# Minibinder design against Endonuclease I

The target was Endonuclease I from an unclassified Hymenobacter, possibly a single domain of it.

Target sequence: MKHFFAWMLTAVLCVGLGTASAQTMPAAPPTSLQGQSLKDWLRQNWYDGKRVELDYSTARGKMYNYVDNQSGRVVCVYSGYTENTPLDSSNTSTGVVKQINCEHTVPQSWFDERVRMRTDIHHLFPTFIQWNSDRGSDPFAEIPDNQTTKWMRGATSQATVPTSNIDEFSEDTNSRFEPREDHKGNLARAIFYFYTMHQGQQFDPGKDVITPRPT

Starting binder: MSEEEILKKIKKFLRFFKDPFKKHGGDELYDFIKSYAEKKPEKFLKQFKNYPPGPKGVFPEELFEQLE

Predicted starting complex, target first:
Amino acid sequence: MKHFFAWMLTAVLCVGLGTASAQTMPAAPPTSLQGQSLKDWLRQNWYDGKRVELDYSTARGKMYNYVDNQSGRVVCVYSGYTENTPLDSSNTSTGVVKQINCEHTVPQSWFDERVRMRTDIHHLFPTFIQWNSDRGSDPFAEIPDNQTTKWMRGATSQATVPTSNIDEFSEDTNSRFEPREDHKGNLARAIFYFYTMHQGQQFDPGKDVITPRPT
Amino acid sequence: MSEEEILKKIKKFLRFFKDPFKKHGGDELYDFIKSYAEKKPEKFLKQFKNYPPGPKGVFPEELFEQLE
Repeated sequence: MKHFFAWMLTAVLCVGLGTASAQTMPAAPPTSLQGQSLKDWLRQNWYDGKRVELDYSTARGKMYNYVDNQSGRVVCVYSGYTENTPLDSSNTSTGVVKQINCEHTVPQSWFDERVRMRTDIHHLFPTFIQWNSDRGSDPFAEIPDNQTTKWMRGATSQATVPTSNIDEFSEDTNSRFEPREDHKGNLARAIFYFYTMHQGQQFDPGKDVITPRPT
Repeated sequence: MSEEEILKKIKKFLRFFKDPFKKHGGDELYDFIKSYAEKKPEKFLKQFKNYPPGPKGVFPEELFEQLE
């Protein structure tokens, strides 16, 4: 029973998008596997041959209207800004839901916008358009409070350190972004997924789209 | 779950994720995740395992126990 919930992270998105009649639970990894061997097994058994590749419009529509839909609402992961949008897994999207668009946890330019990674809902999140633009392709990092140039919550921002609710703010500088506290664990999970499932894919010769270049 | 058990899980997690985080954002990303997870381990585990609620927000409890 508990194993079914444990394995739904990827299988629902990989299996259920067009095959509602044939859903099966993925096999559990052998308990002897550790470290890199476990990562390889997860990619081979939970991702390879299982992932349903979507076009970007469909992926975004499913993100806004199904996967990240909270009772008819979609919520910016960086700030809590909220838009109404119907719960409807068949919806496609032209790019936005009012003032919310699609954030790539791993910036698309790092993998040359390849469709496999670009459309993978596991690292896509809804964000307020302005905060997505502020992050751009900046690496995530802890930012000392006295170095932060913009604090973002809801649809507003301020230049000065908040006097209350500081954990509800995301932070930006010219070169770094720190997401609010509520998203930090989601970030870690999304990056674990991305580097487990997409590492080892062949890309354009001479490019390393999984490992960003140091600045 | 006791504080000691939570911190033990955090140590396994950090060891398992060290290389992906260093590849993605170098030492800064690793240090950021490590600092948060050690400072607020219950919040981190809740978020990592199931936040936001939904299919992509679930990390299997049994898989977490297998991390190195």

All structures and effects on binding were computed, so they are presumably reasonable guesses rather than measurements.

## 1. p.Gln47Lys and p.Pro52Tyr

Binder Gln47 hydrogen-bonded to the target backbone at Glu181 and Gly185, while Pro52 grazed target Gln70 and Arg189. Of the two designs, the better predicted binder was by far the starting one, which remained the running best. The variant had no reliable pose. Lysine may have been unable to replace the amide's hydrogen bonds, or losing proline may have loosened the loop.

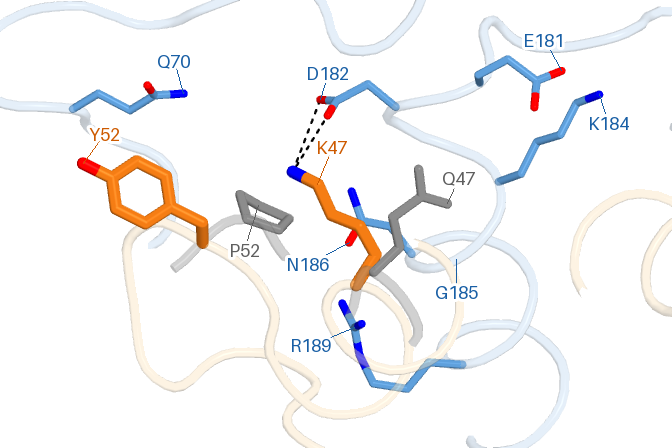
Swaps p.Gln47Lys and p.Pro52Tyr near target Glu181, Gly185 and Arg189, with old side chains gray, new ones orange and target residues blue. Here and below, any dashes link polar atoms that lie close in one sampled model; the description keeps to bonds found in a majority of the models.

## 2. p.Leu14Phe and p.Phe16Leu

In the binder's first helix, Leu14 had no lasting contact, and Phe16 lay against target Gly35, Lys39 and Phe192. The variant was predicted to gain affinity and became the running best. Leu16 kept Gly35 and Lys39, while Phe14 and binder Phe21 both reached Phe192. The pair probably arranged aromatic rings more favorably around that target side chain.

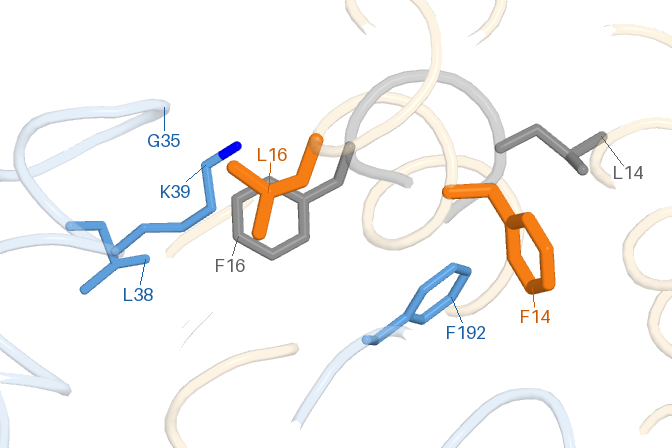
Swaps p.Leu14Phe and p.Phe16Leu with target Gly35, Lys39 and Phe192.

## 3. p.His24Asn and p.Gln47Asp

Binder His24 brushed target Thr211 and Pro212, and Gln47 hydrogen-bonded to the target backbone at Asp182 and Gly185. Modelled binding was diminished, and the swaps were dropped. In a shifted pose, Asn24 made only glancing contacts. Asp47 lost both side-chain hydrogen bonds and sat near the like-charged Asp182, so repulsion plausibly contributed.

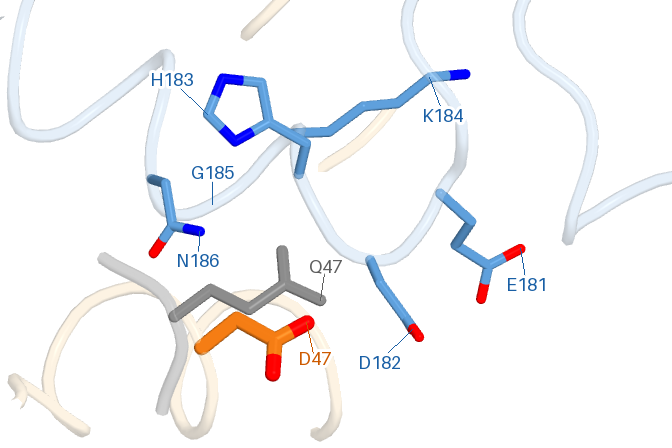
Swap p.Gln47Asp with target Glu181, Asp182 and Gly185.

## 4. p.Ile33Phe and p.Phe48Leu

Ile33, in the binder's third helix, touched only target Ala188. Phe48, in the fourth, covered Ala188, Arg189 and Phe192. Together the swaps increased predicted affinity, giving a new running best. The binder moved, and Phe33 spread across target Lys184, Leu187, Ala188 and Ile191, while Leu48 kept only Arg189 and Phe14 left Phe192. The larger ring at 33 may have filled the hydrophobic patch well enough to outweigh those losses.

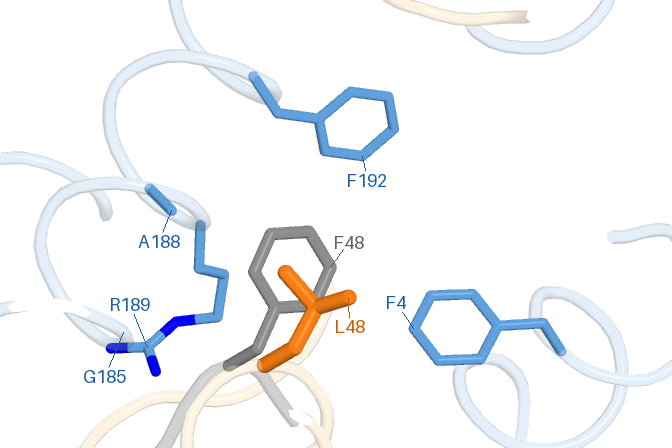
Swap p.Phe48Leu with target Ala188, Arg189 and Phe192.

## 5. p.Tyr51Trp and p.Val58Phe

Both binder loop residues were peripheral, Tyr51 skimming target Leu9 and Val58 skimming Trp46 and His122. The variant was expected to bind far less well than the running best and was discarded. Phe58 reached target Tyr193 and Met197, but Trp51 only grazed Arg189, and binder Phe17 and Phe21 lost contacts. The added bulk may have displaced the binder at the expense of more useful packing.

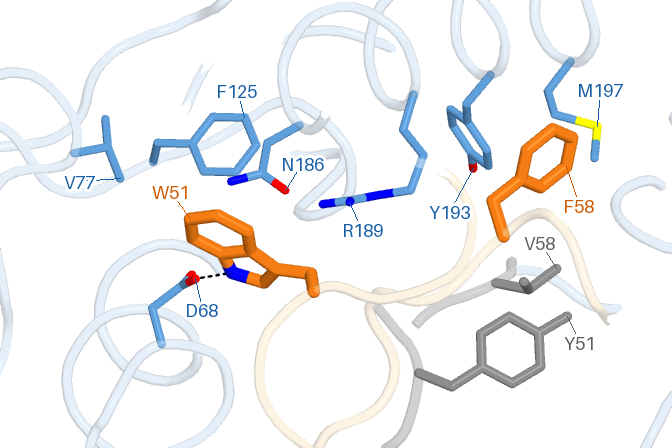
Swaps p.Tyr51Trp and p.Val58Phe with target Arg189, Tyr193 and Met197.

## 6. p.Lys23Ser, p.Glu28Ala and p.Leu63Thr

Binder Lys23 rested on target Tyr195, Glu28 formed a salt bridge with Arg176, and Leu63 had no stable partner. Predicted binding fell steeply, leaving the running best unchanged. The shorter side chains kept neither interaction, Thr63 added little, and binder His24 slid off target Val106 and Trp110. Stripping this edge of the interface was a plausible cause.

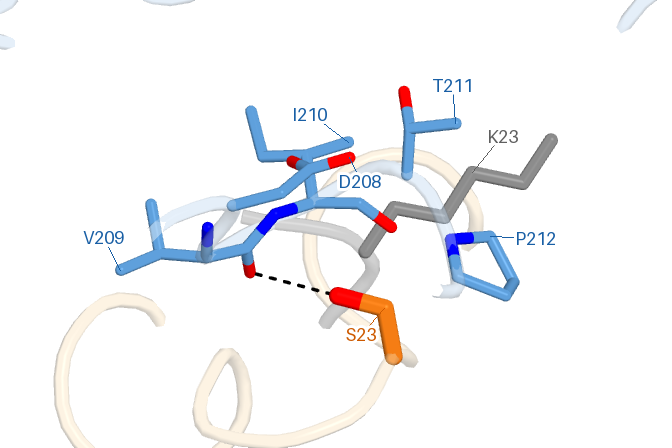
Swap p.Lys23Ser near target Asp208 to Pro212, with the old binder laid onto the new pose.

## 7. p.Phe13Tyr, p.Phe33Gln and p.Tyr36Trp

Binder Phe13 touched target Phe192, Phe33 covered the patch around Ala188, and Tyr36 lay along Glu181 and Lys184, hydrogen-bonding to the Glu181 backbone. The running best was much the stronger predicted binder and stayed. No dependable pose emerged. A polar glutamine on the hydrophobic patch was a likely liability, though the other swaps also disturbed contacting rings.

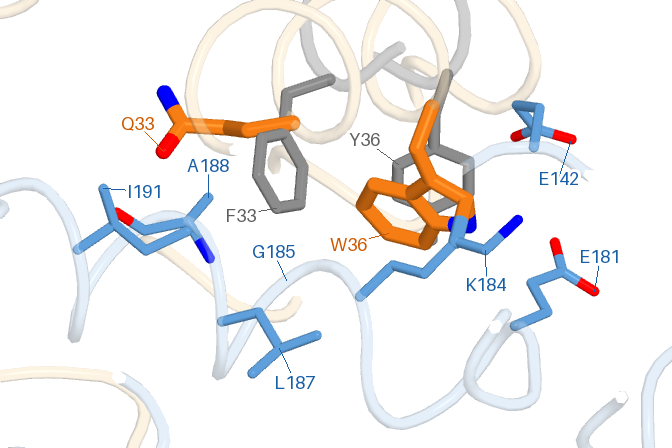
Swaps p.Phe33Gln and p.Tyr36Trp with target Glu181, Lys184, Leu187 and Ile191.

## 8. p.Pro60His and p.Leu67Tyr

Pro60, in the binder's fifth helix, sat against target Pro26 and Trp46, while Leu67 had no consistent contact. The variant was predicted to lose much affinity and was set aside. His60 merely brushed target His122, Tyr67 found no partner, and the pose moved. Proline may have both suited the tryptophan's flat face and shaped the helix start.

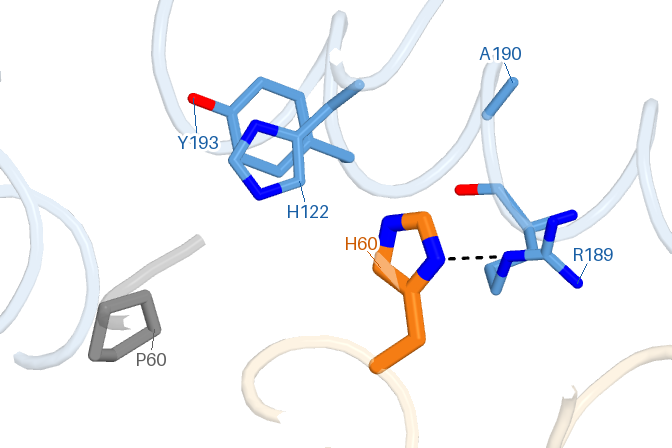
Swap p.Pro60His near target His122, Arg189 and Tyr193, with the old binder laid onto the new pose.

## 9. p.Phe59Thr and p.Glu65Asn

Binder loop residue Phe59 nestled against target Trp46 and Met197, whereas Glu65 held no lasting contact. Computed binding was greatly weakened, and neither swap was kept. Neither new residue engaged the target, and the binder shifted. Threonine was probably too small and polar to replace the ring.

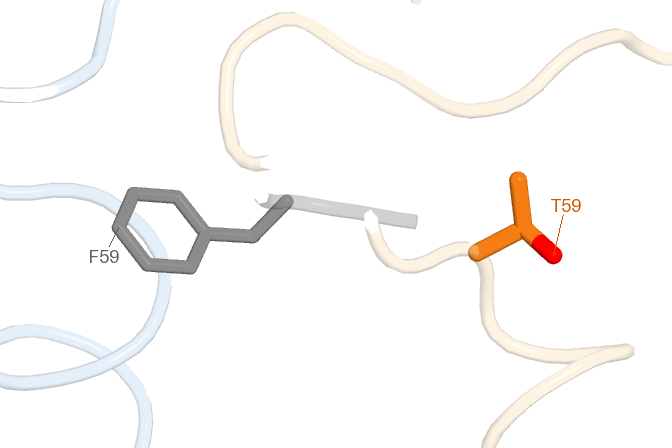
Swap p.Phe59Thr, with the old binder laid onto the new pose and no target residue near enough to draw.

## 10. p.Phe17Tyr and p.Phe59Leu

Binder Phe17 sat among target Leu38, Lys39, Leu42 and Phe192, and Phe59 met Trp46 and Met197. The swaps sharply decreased predicted affinity and were dropped. Tyr17 gained a hydrogen bond to target Thr196 but left both leucines, while Leu59 only skimmed Arg189. One polar bond apparently could not repay the hydrophobic packing lost at both sites.

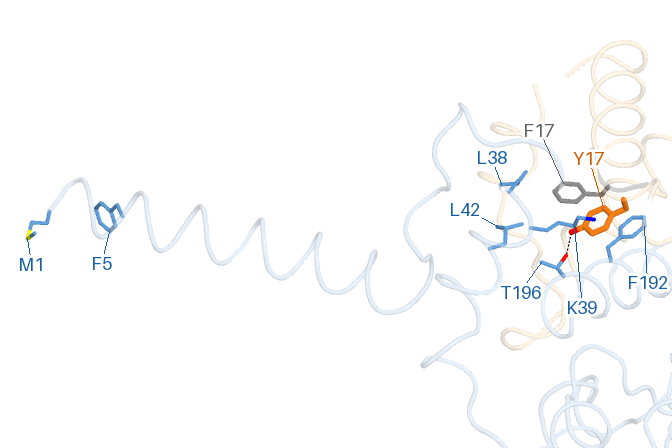
Swap p.Phe17Tyr with target Leu38, Leu42, Phe192 and Thr196.

## 11. p.Phe33Arg and p.Leu48Phe

Binder Phe33 occupied the patch formed by target Lys184, Leu187, Ala188 and Ile191, and Leu48 touched Arg189. The variant's expected binding fell far below that of the running best, which stayed. Its pose was uncertain. Position 48 had held phenylalanine in earlier well-placed designs, so suspicion fell on burying a charged arginine beside Lys184.

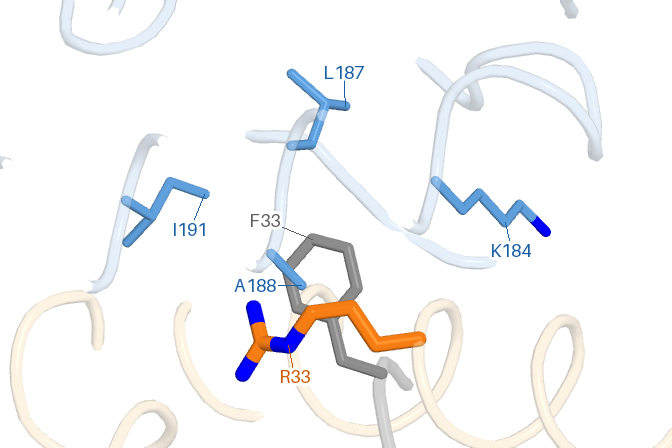
Swap p.Phe33Arg with target Lys184, Leu187, Ala188 and Ile191.

## 12. p.Asp19Tyr and p.Leu63Glu

Asp19, in the binder's second helix, formed a salt bridge with target Lys39, while Leu63 lacked a steady partner. The predicted change in binding was a large decrease, and the variant was discarded. It could not be placed reliably. Tyrosine removed the charge pairing, and glutamate may have been unwelcome near the target's hydrophobic N-terminal stretch.

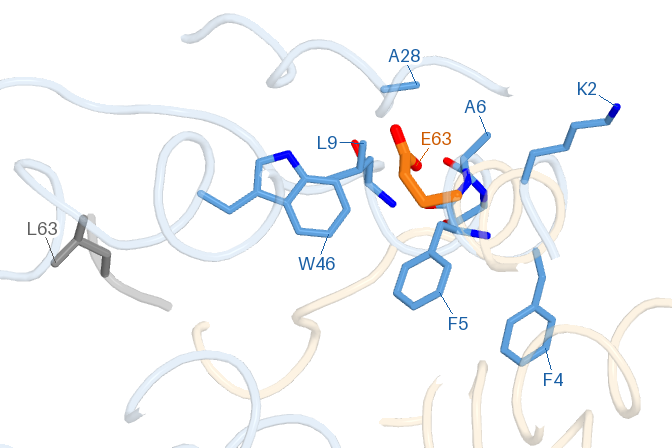
Swap p.Leu63Glu near target Phe5, Trp7 and Trp46, with the variant laid onto the earlier design's pose.

## 13. p.Phe17Tyr and p.Leu48Asn

Binder Phe17 contacted target Leu38, Lys39, Leu42 and Phe192, and Leu48 leaned on Arg189. The better predicted binder, by a wide margin, remained the running best. Tyr17 again traded the leucines for a hydrogen bond to target Thr196, and Asn48 only grazed Asn186. The repeat suggested that the hydroxyl drew the ring out of its pocket, although tyrosine was never tested alone.

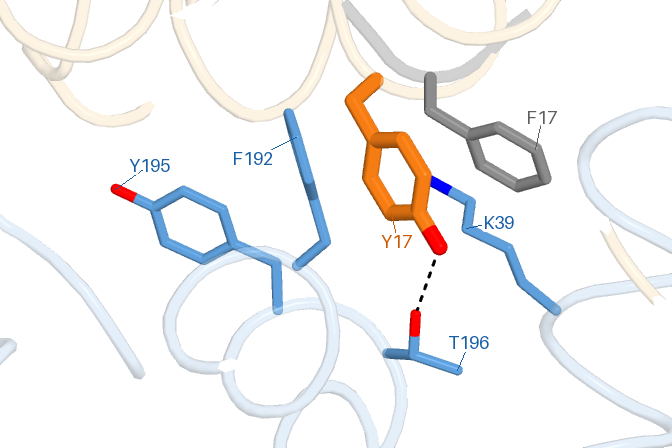
Swap p.Phe17Tyr with target Lys39, Phe192, Tyr195 and Thr196, with the old binder laid onto the new pose.

## 14. p.Asp19Glu and p.Phe64Leu

Binder Asp19 paired with target Lys39, and Phe64 made no persistent contact. The variant was expected to lose considerable affinity and was not kept. Glu19 retained the charge but lost the salt bridge, only brushing target Gln36, and Leu64 stayed unengaged. Side-chain length may have mattered at 19, though the contacts hardly explained so large a loss.

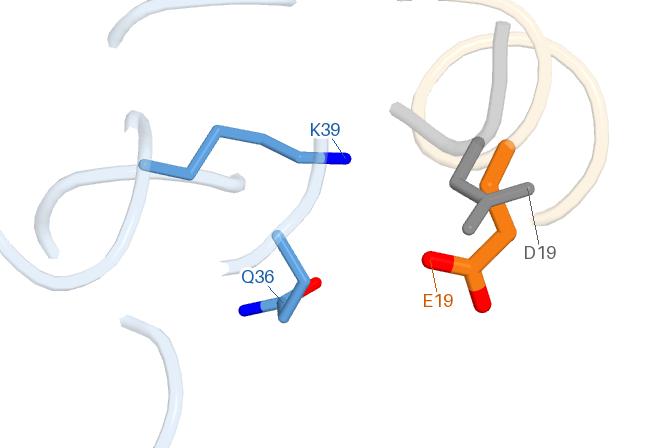
Swap p.Asp19Glu with target Gln36 and Lys39.

## 15. p.Leu48Phe, p.Gly57Ala and p.Gln66His

Binder Leu48 touched target Arg189, Gly57 skimmed His122, and Gln66 had no stable contact. Modelled binding was enhanced, and the variant became the running best. In an adjusted pose, Phe48 regained target Ala188 and Phe192, His66 settled against Ala28 and Pro29, and Ala57 grazed Thr10. Having rings at both 33 and 48 plausibly covered the target helix more fully, but no swap was isolated.

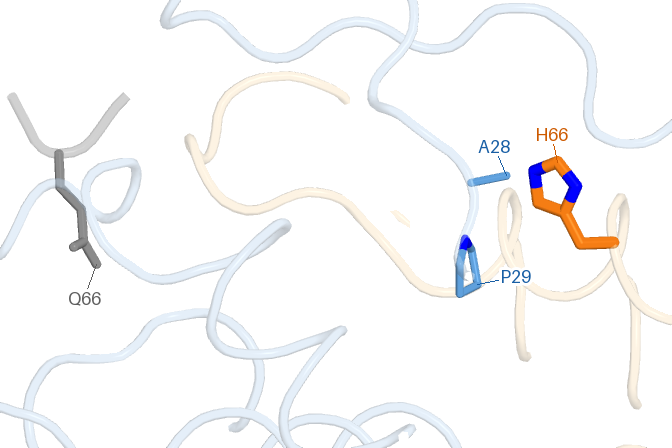
Swap p.Gln66His with target Ala28 and Pro29, with the old binder laid onto the new pose.

## 16. p.Pro20Phe and p.Leu45Glu

Binder Pro20 lay against target Lys39 and Phe192, and Leu45 against Phe5. The swaps decreased predicted affinity and were dropped. Phe20 exchanged Phe192 for Tyr195, Glu45 lost its partner, and binder Asp19 lost its salt bridge. The bulky ring may have displaced the second helix, while glutamate was probably a poor match for Phe5.

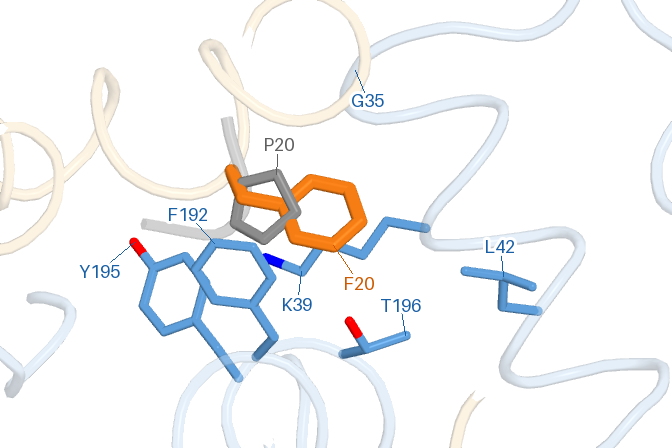
Swap p.Pro20Phe with target Lys39, Phe192 and Tyr195, with the old binder laid onto the new pose.

## What the predictions favored

The best design was variant 15, predicted to bind far better than the start. It carried p.Leu14Phe, p.Phe16Leu, p.Ile33Phe, p.Gly57Ala and p.Gln66His, with position 48 back at phenylalanine.

Final binder: MSEEEILKKIKKFFRLFKDPFKKHGGDELYDFFKSYAEKKPEKFLKQFKNYPPGPKAVFPEELFEHLE

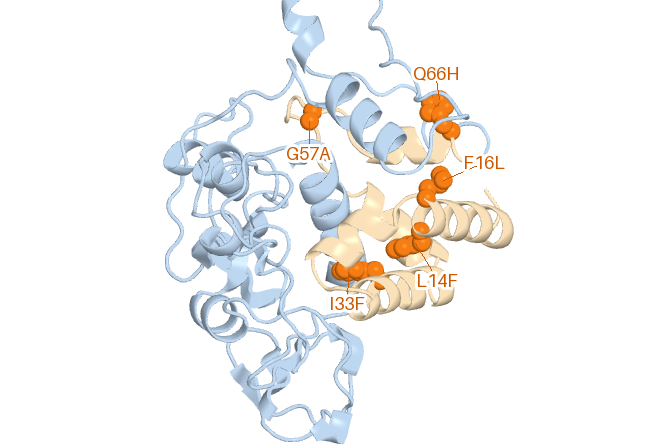
The final complex, with the target pale blue, the binder pale orange and side chains that differ from the start as orange spheres.

The predictions favored aromatic coverage of the target helix from Lys184 to Phe192, supplied by binder phenylalanines at 13, 17, 21, 33, 44 and 48. Around this core they favored binder Gln47 for backbone hydrogen bonds, Asp19 opposite target Lys39, and Glu28 opposite Arg176, along with keeping Pro20, Phe59 and Pro60.

Since swaps always came in groups, the cautions were inferences. The predictions argued against polar or charged residues at binder position 33, a hydroxyl at 17, an acid at 47, smaller side chains at 59, and extra loop bulk that won peripheral contacts while disturbing the core.